# Editing a Minibinder Against an Ester Cyclase

The target is an ester cyclase from unclassified Ignavibacteria, possibly one domain of a larger protein.

Target sequence: MSVQENLKIAKAFYDEFNNRNFANVQKLVDDNAELKLIPFNAKFTGKEGYLQLSQGWANAFPDGRCHVTNIAASEDGAVAEFAGRGTQTGTFMSPGGDIMPTGKRVDVPFCDVFKIKNGKIVSYNSYFDSATFMKQLGLIPEKV

The site includes a stretch of strand and short helix (K36 to F44), helical residues around W57 and M134, and loops around P95 and P141. The binder has 77 residues, with a leading loop and three helices.

Starting binder: NDDDDDDDEFIDMAGLDPSWFWDVMILQVVADLSPKARKFLKKVKKSKDKDEKKRLLKEFYKWYKKFMKENEEKEKQ

A model of the two together, with the target as the first chain:
Amino acid sequence: MSVQENLKIAKAFYDEFNNRNFANVQKLVDDNAELKLIPFNAKFTGKEGYLQLSQGWANAFPDGRCHVTNIAASEDGAVAEFAGRGTQTGTFMSPGGDIMPTGKRVDVPFCDVFKIKNGKIVSYNSYFDSATFMKQLGLIPEKV
Amino acid sequence: NDDDDDDDEFIDMAGLDPSWFWDVMILQVVADLSPKARKFLKKVKKSKDKDEKKRLLKEFYKWYKKFMKENEEKEKQ
């Protein structure tokens, strides 16, 4: 695929997420795509996996947004840098014990690496400082 | 064989209810801070059954709430 097409795909990934148009992002995701949150060692697969991932973020941070600062694309994919920003006003729901909204704000830099084949995202690896993220939310002790 | 395997380190979210998203994320981060949490993480990664994963995550979350409460009390001392 062309570099310009891959750039548009990476931009759409964030623009559509920010507008909560998850179905539009699912159209960009290969049925067998591997989607990973690297610092959390969590793997999601395909269009359904994208929905799990996007709903996980959006449910906790209803105002959450990816503030993209840079995208570089190639014929094989793209790399995006962004600030992930939001306030935890949603409950981390769990049948065994909800984590109530903290009201705390996160502002953490991310770097996402996309592999794109035939106009579809086939691999998505998200990198960020999970310790800082959790400290901003008060979900790990301050003195760690 | 009890050695860590990098190919098996990822927690597969397939089949888990989306409401468990944050329990998994918290477990991964807390596992670097506590040997008890690390043991939970190893069990979850080795589990092949989604119901077993859910049970382990429920046990972890009960421990985690106590862990955080105890650390909060220490920080006030």

All structures and binding outcomes here are computer predictions, and none is measured in an experiment. Every edit is made in the binder, and each variant is compared with the parent sequence, the best design up to that point.

## 1. F10P, D23P and M25F

Problem: What happens with F10P in the leading loop and D23P and M25F in helix 1?

Solution: Predicted binding is about the same, so the parent sequence stays. The smaller P10 loses target K36 and I38. P23 gives up a hydrogen bond to target S94 but adds packing against target P95, while F25 keeps target L37 and F40 and loses A42. Gains and losses may offset each other.

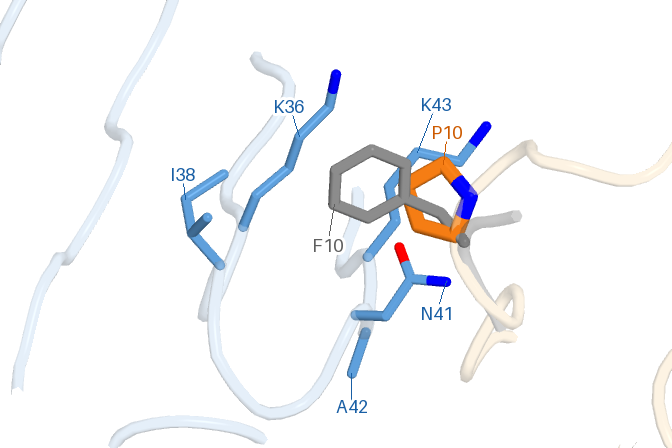
F10P beside target K36, I38, N41, A42 and K43, with the old side chain gray, the new one orange and target residues blue. In every panel, a dashed line is a polar contact in that particular model; the text counts only contacts that most of the models share.

## 2. S19E and D23P

Problem: How do S19E and D23P, both early in helix 1, affect binding?

Solution: The variant is predicted to bind more tightly, and both edits carry forward. The longer E19 reaches target P95 as well as M93. P23 rests against target S94 without the aspartate's hydrogen bond, and binder Y61 now meets S94 too. This loop may favor close packing over that polar bond, though neither edit is tested alone.

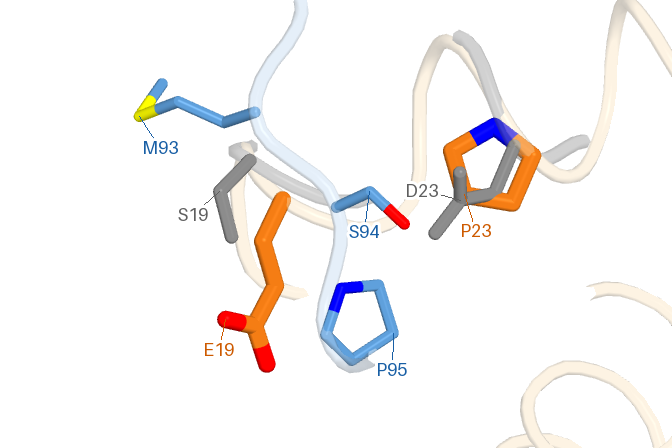
S19E and D23P beside target M93, S94 and P95.

## 3. Q28A

Problem: What does Q28A, which shortens a side chain in helix 1, do?

Solution: Tighter binding is predicted, and Q28A joins the parent sequence. The glutamine lies against target F40 and N41, whereas alanine touches only F40. Binder K45 now reaches target N41, and binder W22 gains target M134. A small, helix-friendly residue probably lets the binder settle more closely.

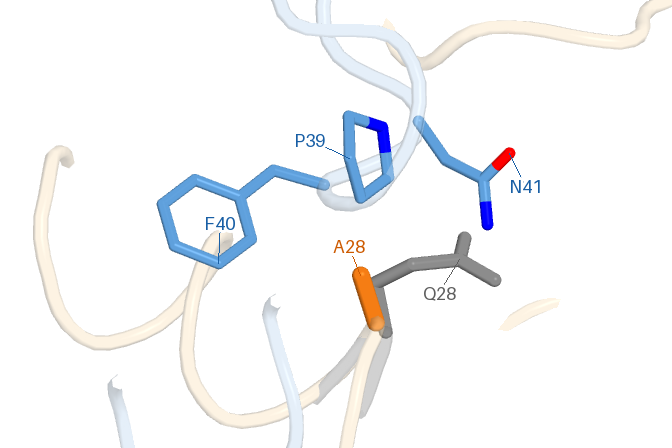
Q28A beside target P39, F40 and N41.

## 4. I26V and M68P

Problem: What follows from I26V in helix 1 together with M68P in helix 3?

Solution: This variant is predicted to bind more weakly and is dropped. V26 loses target L139 and only grazes M134. P68 loses the methionine's hold on target L139, I140 and P141, and binder F67 and N71 also leave P141. Proline lacks a backbone NH and may distort helix 3, although the shorter valine could contribute too.

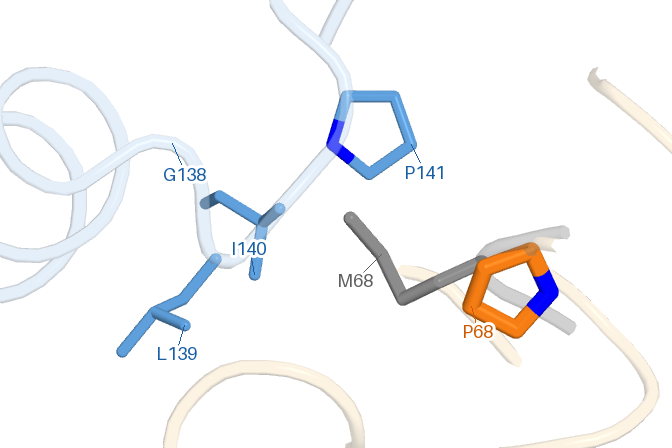
M68P beside target G138, L139, I140 and P141.

## 5. F10P and A28Q

Problem: How does the binder respond to F10P in the loop and A28Q in helix 1?

Solution: Predicted binding weakens, so neither edit is kept. P10 again loses target K36 and I38. Q28 regains target N41, but binder K45 leaves that residue and binder W22 leaves target M134. This undoes the changes of variant 3, making glutamine the likelier cause.

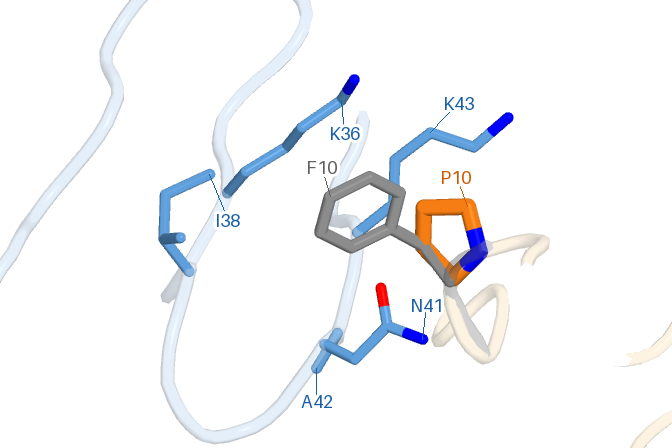
F10P beside target K36, I38, N41, A42 and K43.

## 6. M13L

Problem: What is the effect of M13L in the leading loop?

Solution: The variant is predicted to bind more weakly, and methionine stays. Leucine preserves the backbone hydrogen bonds to target K43 and Q52 and still sits against A42 and F44, but it no longer packs against K43. Methionine's flexible, unbranched chain seems to follow this strand better than branched leucine.

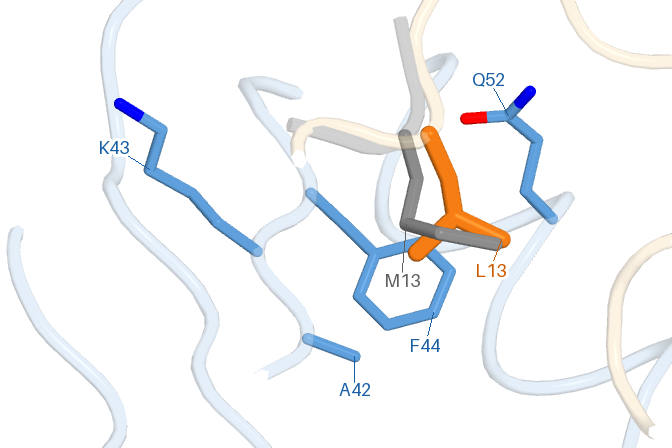
M13L beside target A42, K43, F44 and Q52.

## 7. I11M and K65Y

Problem: How does I11M in the loop fare alongside K65Y in helix 3?

Solution: Weaker binding is predicted, and the pair is discarded. M11 keeps the backbone pairing with target N41 and K43. Y65 replaces the lysine's faint contact with target G96 and D98 with a hydrogen bond to the G97 backbone. Binder K45 loses target N41, but binder E19 and I26 gain packing, so the contacts give no clear explanation.

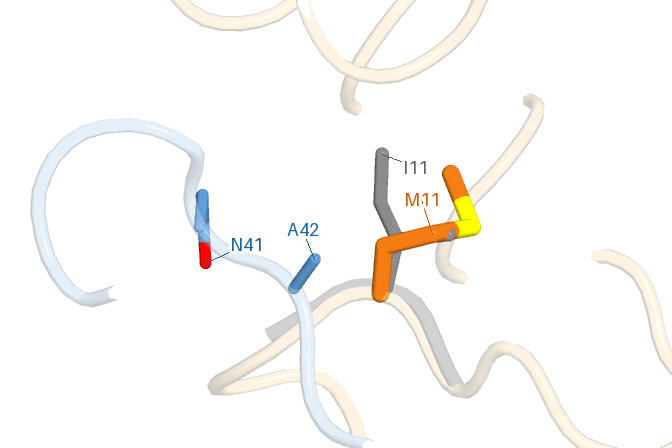
I11M beside target N41 and A42.

## 8. L16V and E19Q

Problem: What comes of L16V in the loop and E19Q in helix 1?

Solution: Predicted binding hardly moves, and the parent sequence stands. V16 retains the hydrogen bond to target Q52, which comes from the binder's backbone. Q19 lies against target M93 as glutamate does, suggesting that a negative charge is unnecessary here.

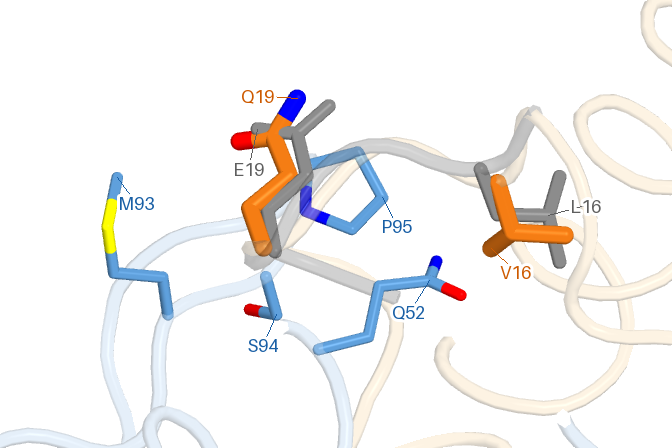
E19Q and L16V beside target Q52, M93, S94 and P95.

## 9. E9Q and L33I

Problem: What do E9Q in the loop and L33I in helix 1 do together?

Solution: The variant is predicted to bind about as well, and is not adopted. Position 9 only brushes target N41, charged or not. I33 covers target I140 and V144 just as leucine does, so this greasy patch appears to accept either shape.

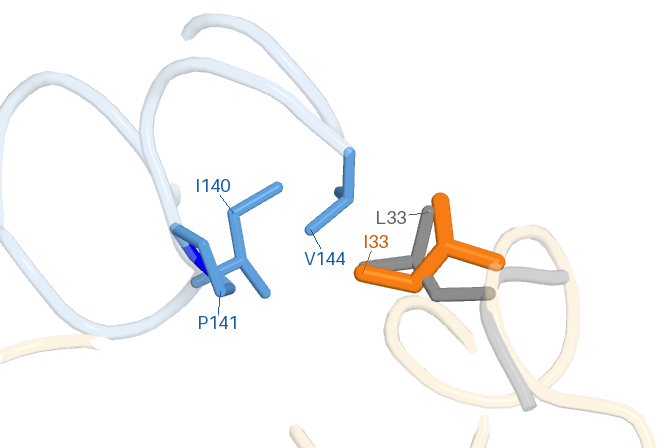
L33I beside target I140, P141 and V144.

## 10. P18L, R55K and F67W

Problem: What results from P18L at the start of helix 1, with R55K and F67W in helix 3?

Solution: The variant is predicted to bind more tightly and becomes the parent sequence. The proline touches target M93, whereas L18 lies against target Q55. W67 keeps the contact with target P141 and offers it a broader aromatic face, which often suits proline. Position 55 has no lasting target contact either way. Positions 18 and 67 are plausible sources of the gain, but no edit is isolated.

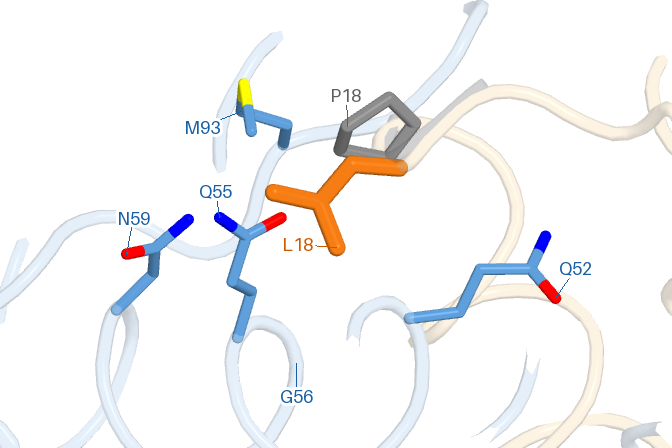
P18L beside target Q52, Q55, G56, N59 and M93.

## 11. I11V and N71E

Problem: How do I11V in the loop and N71E in helix 3 affect binding?

Solution: Predicted binding stays level, so both are left out. V11 maintains the backbone pairing with target N41 and K43, and E71 rests on target P141 as asparagine does. Binder E19 gains target P95 while binder F21 loses target L53, perhaps an even trade.

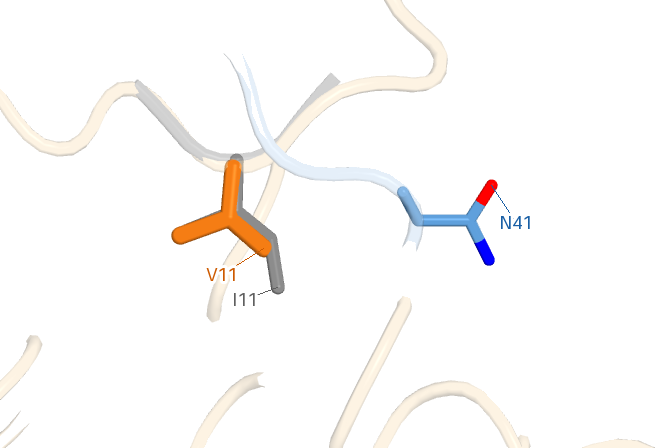
I11V beside target N41.

## 12. I11V and K58A

Problem: What happens when I11V is paired with K58A in helix 3?

Solution: Little change in binding is predicted, and the parent sequence remains. V11 holds the same backbone bonds. A58 loses the lysine's contact with target P95, which therefore seems to contribute little.

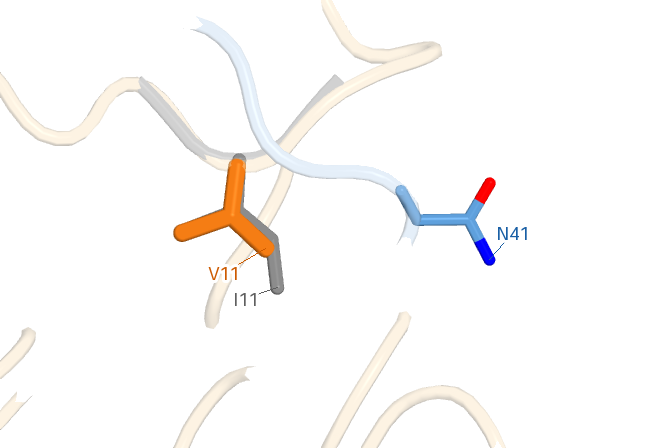
I11V beside target N41.

## 13. I11V and D17G

Problem: What do the two loop edits I11V and D17G do?

Solution: The variant is predicted to bind similarly and is set aside. V11 pairs with the strand as before, and neither residue at 17 holds on to the target. Binder E19 gains target P95 and binder Y61 gains target G97, showing that added contacts need not improve the prediction.

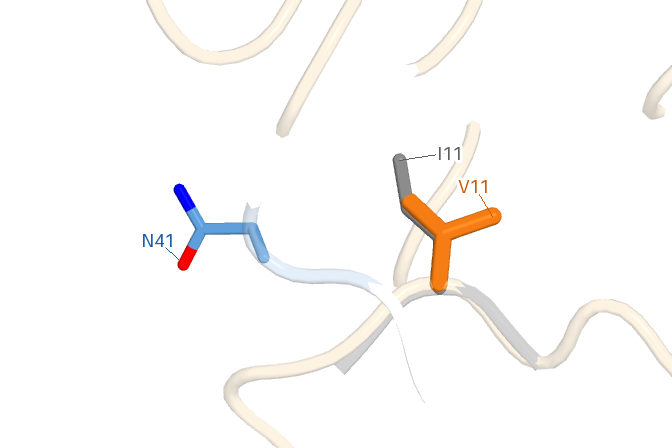
I11V beside target N41.

## 14. I11V, K43A and N71E

Problem: How does the binder fare with I11V, N71E and, in its own helix 2, K43A?

Solution: Predicted binding is essentially unchanged, and nothing carries forward. V11 and E71 behave as in variant 11. Binder position 43 makes no stable target contact as lysine or alanine, which probably explains why removing its charge is tolerated.

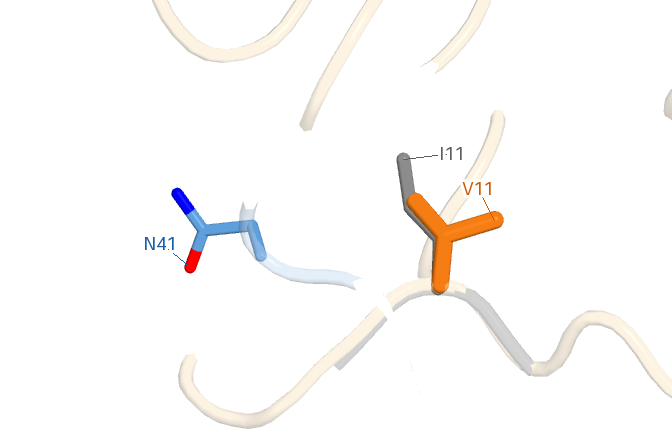
I11V beside target N41.

## 15. F10P and I11V

Problem: What follows from the adjacent loop edits F10P and I11V?

Solution: The variant is predicted to bind about as tightly as the parent sequence, which is retained. P10 loses target I38, but V11 preserves the backbone pairing. Binder D12, P23 and K45 lose packing, while binder K65 forms a salt bridge with target D98 that may compensate. This result strengthens the case against A28Q in variant 5.

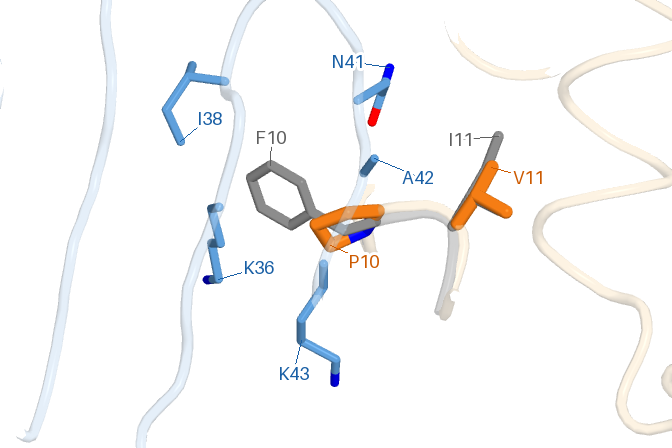
F10P and I11V beside target K36, I38, N41, A42 and K43.

## 16. F10M, A28L and E75A

Problem: What is the combined effect of F10M in the loop, A28L in helix 1 and E75A in helix 3?

Solution: This variant is predicted to bind much more weakly and is dropped. M10 loses target I38. L28 still meets target F40, but binder W22 loses target M134, binder M25 loses target L37 and binder M13 loses target A42. A75 gives up packing against target P141 and K143, along with hydrogen bonds to the E142 and K143 backbone. Crowding at 28 and a lost anchor at 75 are both plausible causes, and they cannot be separated here.

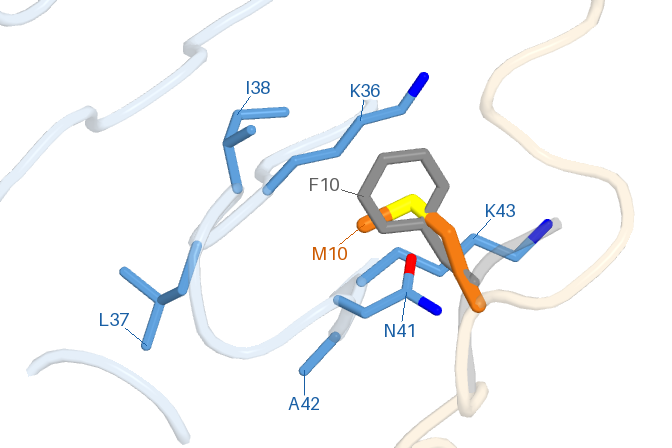
F10M beside target K36, L37, I38, N41, A42 and K43.

## The resulting design

Variant 10 is the best overall, carrying P18L, S19E, D23P, Q28A, R55K and F67W. It is predicted to bind much more tightly than the starting binder, and its interface is modelled with confidence.

Final binder: NDDDDDDDEFIDMAGLDLEWFWPVMILAVVADLSPKARKFLKKVKKSKDKDEKKKLLKEFYKWYKKWMKENEEKEKQ

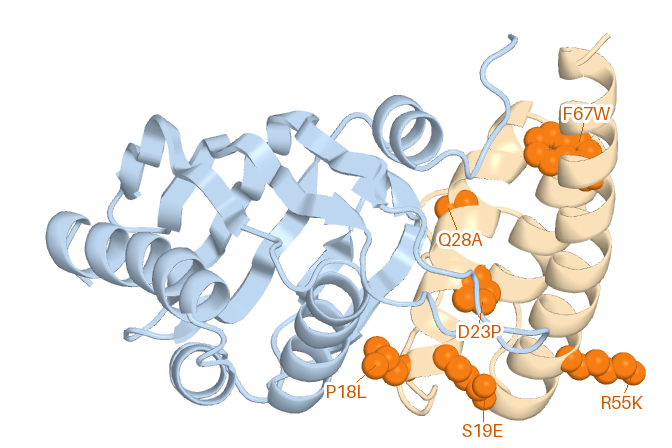
The whole final complex, with the target pale blue, the binder pale orange and side chains that differ from the start as orange spheres.

## What this target wants

Along the target strand, the predictions favor backbone pairing from binder positions 11 and 13, with isoleucine or valine at 11 and methionine rather than leucine at 13.

In helix 1, they favor a hydrophobic face with a small residue at 28, against target F40. Binder W22 nestles among target W57, F61, F92, F133 and M134, flanked by binder F21, M25 and V29. W22, F21 and V29 are never edited, so their importance is inferred from contacts alone. The favored combinations also place leucine at 18, a long polar side chain at 19 and proline at 23.

In helix 3, the predictions favor an aromatic residue at 67 and methionine at 68 against target L139 to P141, with glutamate at 75 bonding to the target backbone just beyond.

They argue against larger side chains at 28 and leucine at 13. M68P, E75A and the I11M and K65Y pair also call for caution, although each of these edits is tested only alongside others.